Scientist: The target is pectinesterase inhibitor 11 from Arabidopsis thaliana: SSSAPRAAITSKRAINFIQASCKATTYPTVCVNSLTGYANSIQTSPRRLAETALNVTVTQAQSTKVFVWRLGRFTSLKKREIQAVKDCIEEIHDAVDRLTMSIHEVKMCGSAKGRDQFWFHMSNAQTWTSAALTNANTCSDGFAGRVMDGRVKNSVRARILNLGRGTSNALALINAFAKKY

The starting design is a 68-residue minibinder: MTKKEKELKIAYEDALEILGIFRDKAKAQPEKLEKLLEDQKRAIREAMPKELVEELEKMAEEIAKEVQ

Folding the sequences together gives this model.
């Protein structure tokens, strides 16, 4: 008997599947780099790929929320920065909730009984993930304008850009999963 | 790496970025350095894991010495 299956679970097939699937995303390099570490749990499943992308994005959103909250404790922030940080924490909180709901909906697609159940859950997953992308954009927009220019704006927007890219890629992978139904 | 170790690594990286912002503000407003330092140390105590607080406060103090 061979123990090779466990050592070979991170197979060339799983890596190739992730790489090929990521070509459908707007940020393919980000997609590949964020997901190839999960090849064993994804294998060649479009559903598990979308679910994993959402989970990675939730973790990223949670880390971003914590960073912005920490930055908000910075007592030397300008008045406009304090308000923008407060608003952004709320937006990221909503994004986490929406991405979490989308994970649930993607899971439900896997156990759906018939076309109507599948598309009900799929539509929800698409809607919640798209709403989370809007949350990220709204946070970024709160720092718009030259009056906000500075290192605080740059630090927040860099992290929000990364979150938006992760969210956009997750949505593309959800759509790819839907196409394979 | 354990979940706690990952959280501390993220917190440390957050702290380094925030300390960089503190450095810039301290350089721009040297007349307010003492208040900026005390505010930064309070923020560290309130927002960072207890395991990192002593080291981060020490880093904030070293930054303040640099800008004097």

How does it sit?

Colleague: All structures and outcomes here are computed predictions, untested by experiment. Two binder helices meet a patch where arginines surround exposed hydrophobic side chains. On helix 1, I18 and I21 together cover target F67, L71, F74 and V152, while D14, E17 and D24 supply salt bridges to target R70, R159 and R151. On helix 2, D39 hydrogen-bonds to target T75, and E46 pairs with target R73. In the following loop, M48 rests against target R70.

Scientist: What happens with K25R, R42K and E46R together?

Colleague: That mutant is a poorer predicted binder. E46R replaces the salt bridge to target R73 with two neighbouring positive charges. Binder R25 gains a salt bridge to target E81 but also approaches the positive target K78. Repulsion is a plausible cause, though no single substitution can be blamed.

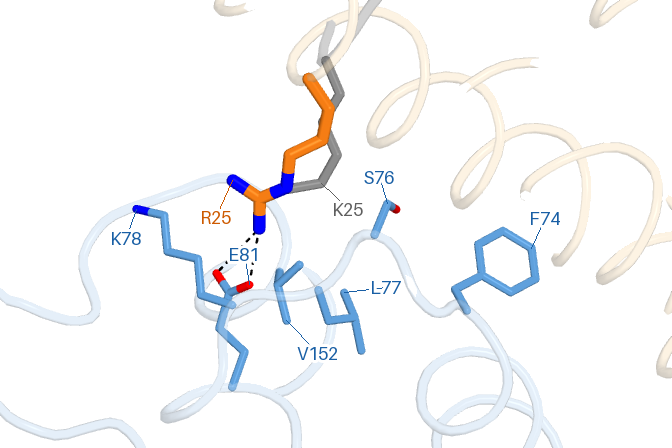
K25R is shown with the old side chain in gray, the new one in orange, and target residues including S76, K78 and E81 in blue. These views use one predicted model apiece and draw its polar contacts as dashes; some don't hold up in repeat predictions, and the text doesn't count them.

Scientist: And R42K alone?

Colleague: Predicted binding is about the same. Binder R42 only grazes target T75, and lysine makes no lasting contact, so there is little to lose. This points to the other two substitutions as the source of the previous setback.

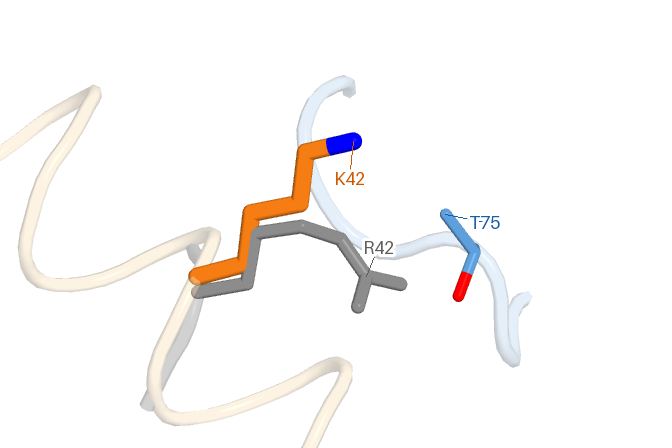
R42K is shown near target T75.

Scientist: What about A11Y, E17T and M48A?

Colleague: The result is a far poorer predicted binder, with no reliable placement on the target. E17T removes the charge that pairs with target R159, M48A trims the side chain lying against target R70, and A11Y adds bulk near that same arginine. Any of these could contribute.

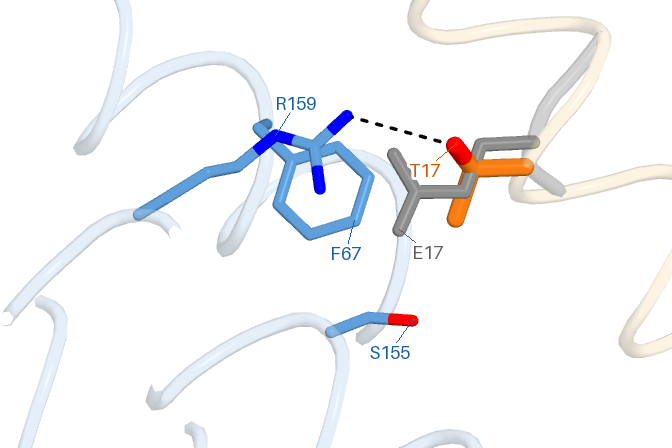
E17T is shown with target F67, S155 and R159.

Scientist: How does A47V fare?

Colleague: It is neither a better nor a poorer predicted binder. On helix 2, valine keeps alanine's contacts with target W69, R70 and R73 and also reaches F74. Meanwhile, binder D39 loses its hydrogen bond to target T75, so gains and losses may cancel.

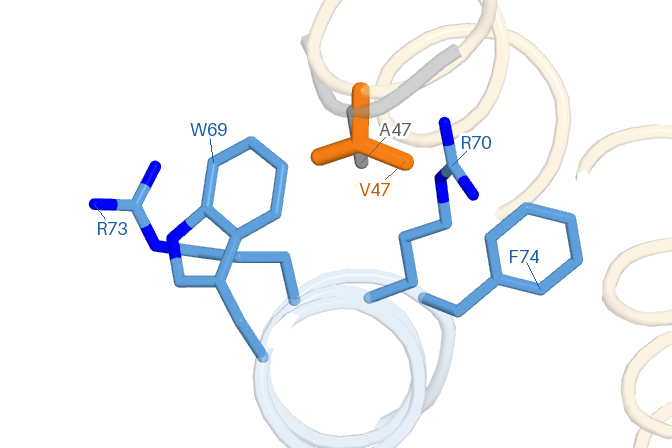
A47V is shown among target W69, R70, R73 and F74.

Scientist: What does D39Y do?

Colleague: It leaves predicted binding essentially unchanged. Tyrosine gives up aspartate's hydrogen bond to target T75, but forms one to the backbone of target R73 and lies along the target loop from F74 to S76. One polar attachment apparently stands in for another.

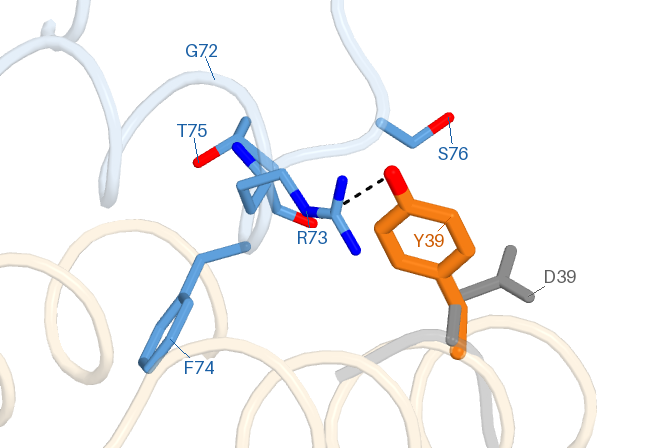
D39Y is shown beside target residues G72 through S76.

Scientist: And R42S?

Colleague: This is a comparable predicted binder. Serine loses arginine's faint contact with target T75, as lysine does, suggesting that binder position 42 contributes little in this pose. The starting sequence remains the working design.

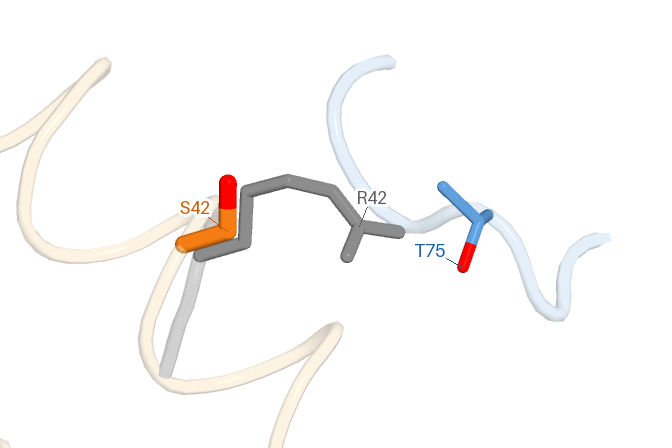
R42S is shown with target T75.

Scientist: What comes of M48F?

Colleague: It makes a far better predicted binder and becomes the working design. Like methionine, phenylalanine in this loop lies against target R70, but a flat aromatic ring may suit arginine better, through stacking or a cation–π interaction. Helix 2 also gains hydrogen bonds to the target's backbone, from binder D39 to T75 and S76, and from binder R42 to R73. Part of the benefit may therefore come from how that helix settles.

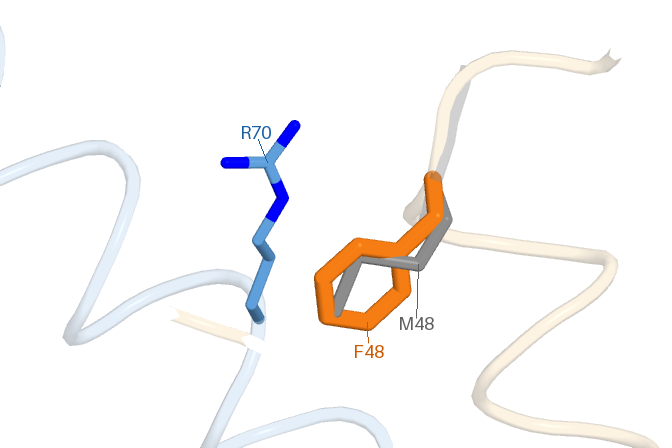
M48F is shown next to target R70.

Scientist: With F48 in place, what about D39L?

Colleague: That gives a much poorer predicted binder, whose pose is uncertain. Binder D39 now hydrogen-bonds to both the side chains and the backbone of target T75 and S76, which leucine's side chain cannot do. Since tyrosine is tolerated in the starting design, the need seems to be for hydrogen bonding more than for negative charge.

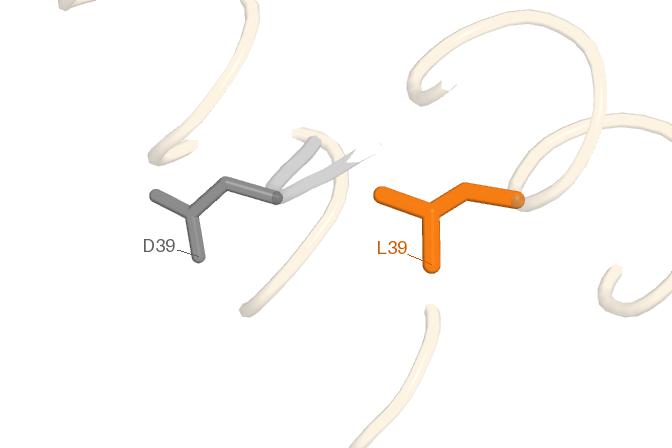
D39L is shown with the old binder laid onto the new pose and no target residue near enough to draw.

Scientist: And L36A?

Colleague: Predicted binding holds roughly level. On helix 2, L36 only brushes target S76, and alanine has no consistent partner. The leucine appears dispensable at the interface, but the substitution is not kept.

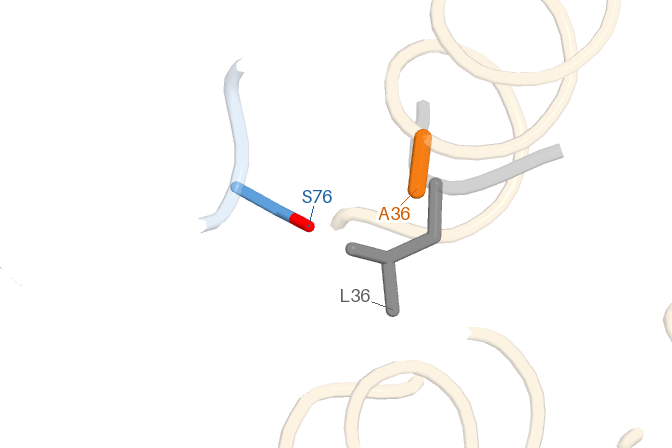
L36A is shown near target S76.

Scientist: How about R42K, A43L and V67I together?

Colleague: They yield a poorer predicted binder. Lysine loses the hydrogen bond that binder R42 now makes to the backbone of target R73. Binder L43 touches target R73 and F74 just as alanine does, and binder position 67, on helix 3, stays off the interface. The lost bond could explain why R42K is harmless earlier and perhaps costly here, but this mutant does not isolate it.

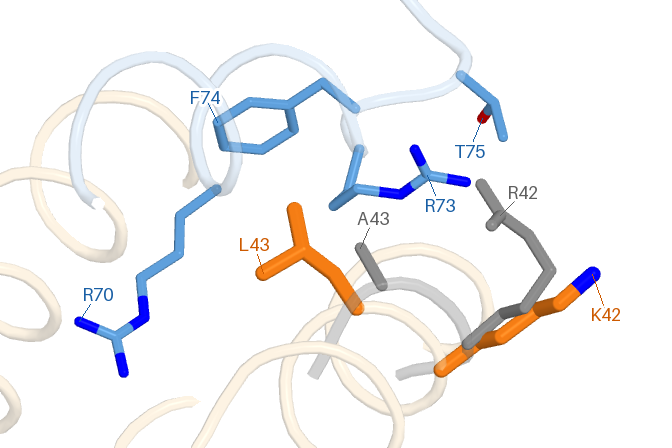
A43L and R42K are shown with target R70, R73, F74 and T75.

Scientist: What is the effect of E17D?

Colleague: The mutant is a slightly better predicted binder, so D17 joins F48 in the working design. The shorter acid keeps the salt bridge to target R159 and still touches target F67 and S155, though the hydrogen bond to S155 disappears. These contacts do not explain the small gain.

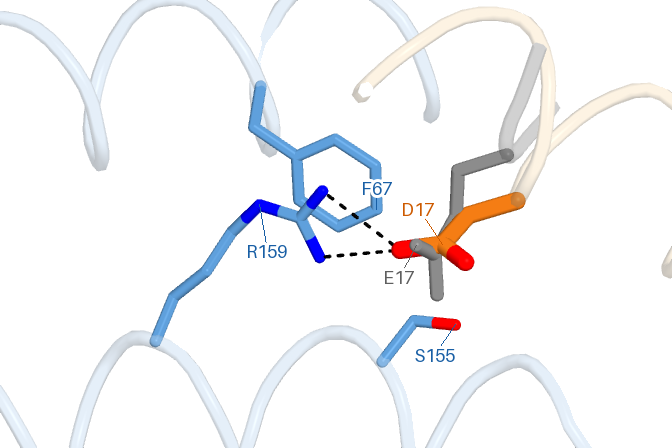
E17D is shown alongside target F67, S155 and R159.

Scientist: And D14Y, G20H and R42Q?

Colleague: That combination is a far poorer predicted binder and cannot be placed with confidence. D14Y removes an acid that bridges target R70 and R159. G20H adds a side chain where the binder's backbone hydrogen-bonds to target R151, and R42Q replaces the arginine bonded to target R73. Lost charge pairing and crowding are both plausible, but their shares cannot be separated.

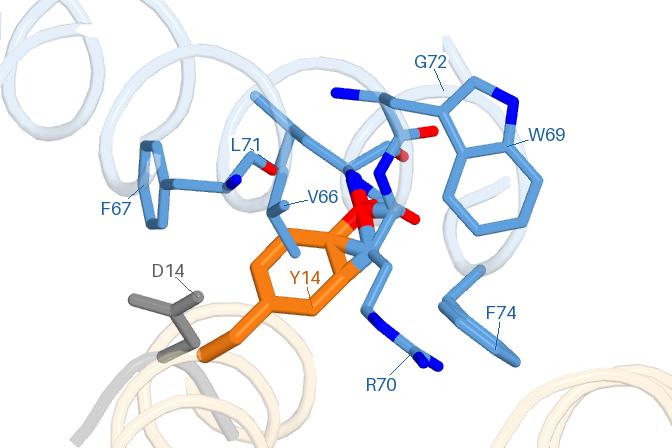
D14Y is shown with target residues including F67, W69, R70 and L71.

Scientist: What about D17E, L36I and A43L?

Colleague: As a predicted binder, it is on a par with the working design, which stays as it is. The restored glutamate pairs with target R151 instead of R159, while binder G20 and D24 lose their links to R151. Binder I36 reaches target F74 and S76, perhaps compensating. Binder L43 keeps alanine's partners, so leucine seems able to fit there.

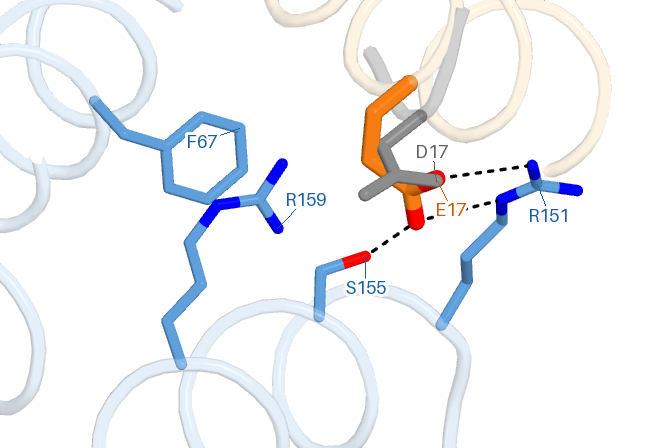
D17E is shown with target F67, R151, S155 and R159.

Scientist: How does E13K turn out?

Colleague: There is no appreciable change in predicted binding, and E13 stays. Either side chain only skims target R159, which probably explains why even a charge reversal is tolerated at this spot on helix 1.

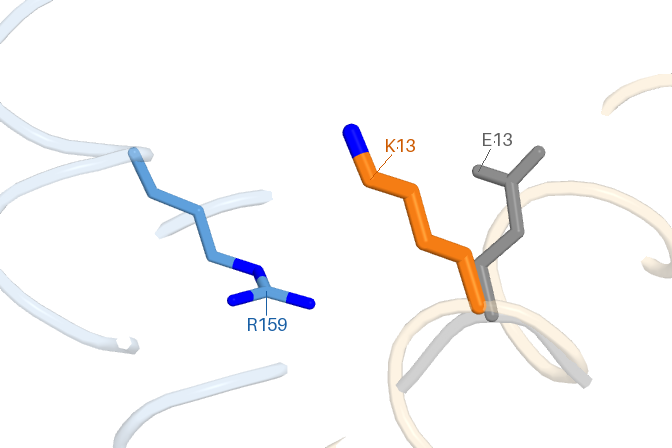
E13K is shown near target R159.

Scientist: And A15G, Q40M and K50P?

Colleague: Together they make a slightly better predicted binder, and all three are carried forward. Methionine replaces glutamine against target F74, offering the ring a less polar neighbour. Binder positions 15, on helix 1, and 50, on helix 3, have no persistent target contact before or after, though they could affect the binder's shape. Elsewhere, binder I18 regains target L71 and binder I21 regains target F74, while some other contacts slip. The credit belongs to the group.

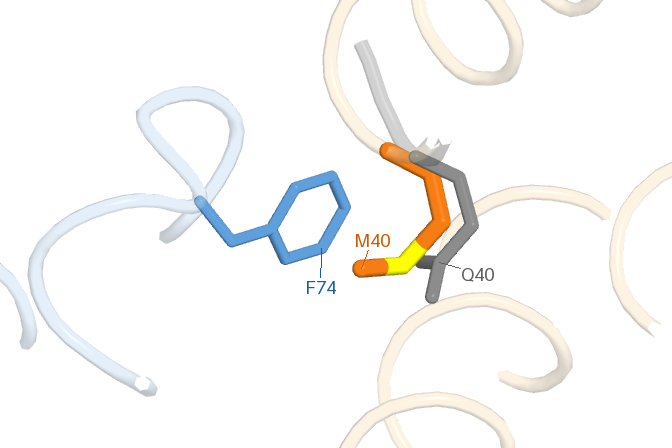
Q40M is shown beside target F74.

Scientist: Which design is best overall?

Colleague: The one carrying A15G, E17D, Q40M, M48F and K50P. It is a far better predicted binder than the start, with a confidently modelled interface.

Its sequence is: MTKKEKELKIAYEDGLDILGIFRDKAKAQPEKLEKLLEDMKRAIREAFPPELVEELEKMAEEIAKEVQ

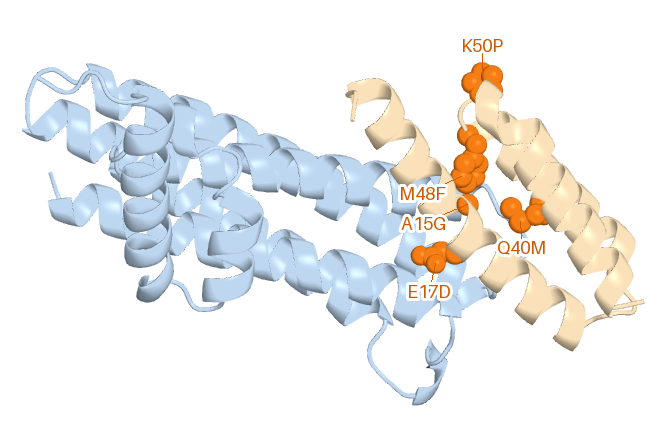
The whole final complex is shown with the target in pale blue, the binder in pale orange, and side chains that differ from the start as orange spheres.

Scientist: So what does this target want from a binder?

Colleague: The predictions favor a hydrophobic centre bordered by acids. Binder I18, I21, F22 and M40 collectively cover target F67, L71 and F74, while D14, D17 and D24 pair with the target's R70, R159 and R151. Small residues at binder positions 43 and 47 suffice beside target R73. Much of this rests on modelled contacts, without single substitutions to confirm each role.

The clearest preferences are for phenylalanine at binder position 48, against target R70, and a hydrogen-bonding side chain at 39, facing the target loop around T75 and S76. Binder positions 13 and 36 look permissive. The predictions argue against leucine at 39 and, less certainly because the substitutions come in groups, against removing the acids at 14 and 17, adding bulk at 20, or placing a positive charge at 46 opposite target R73.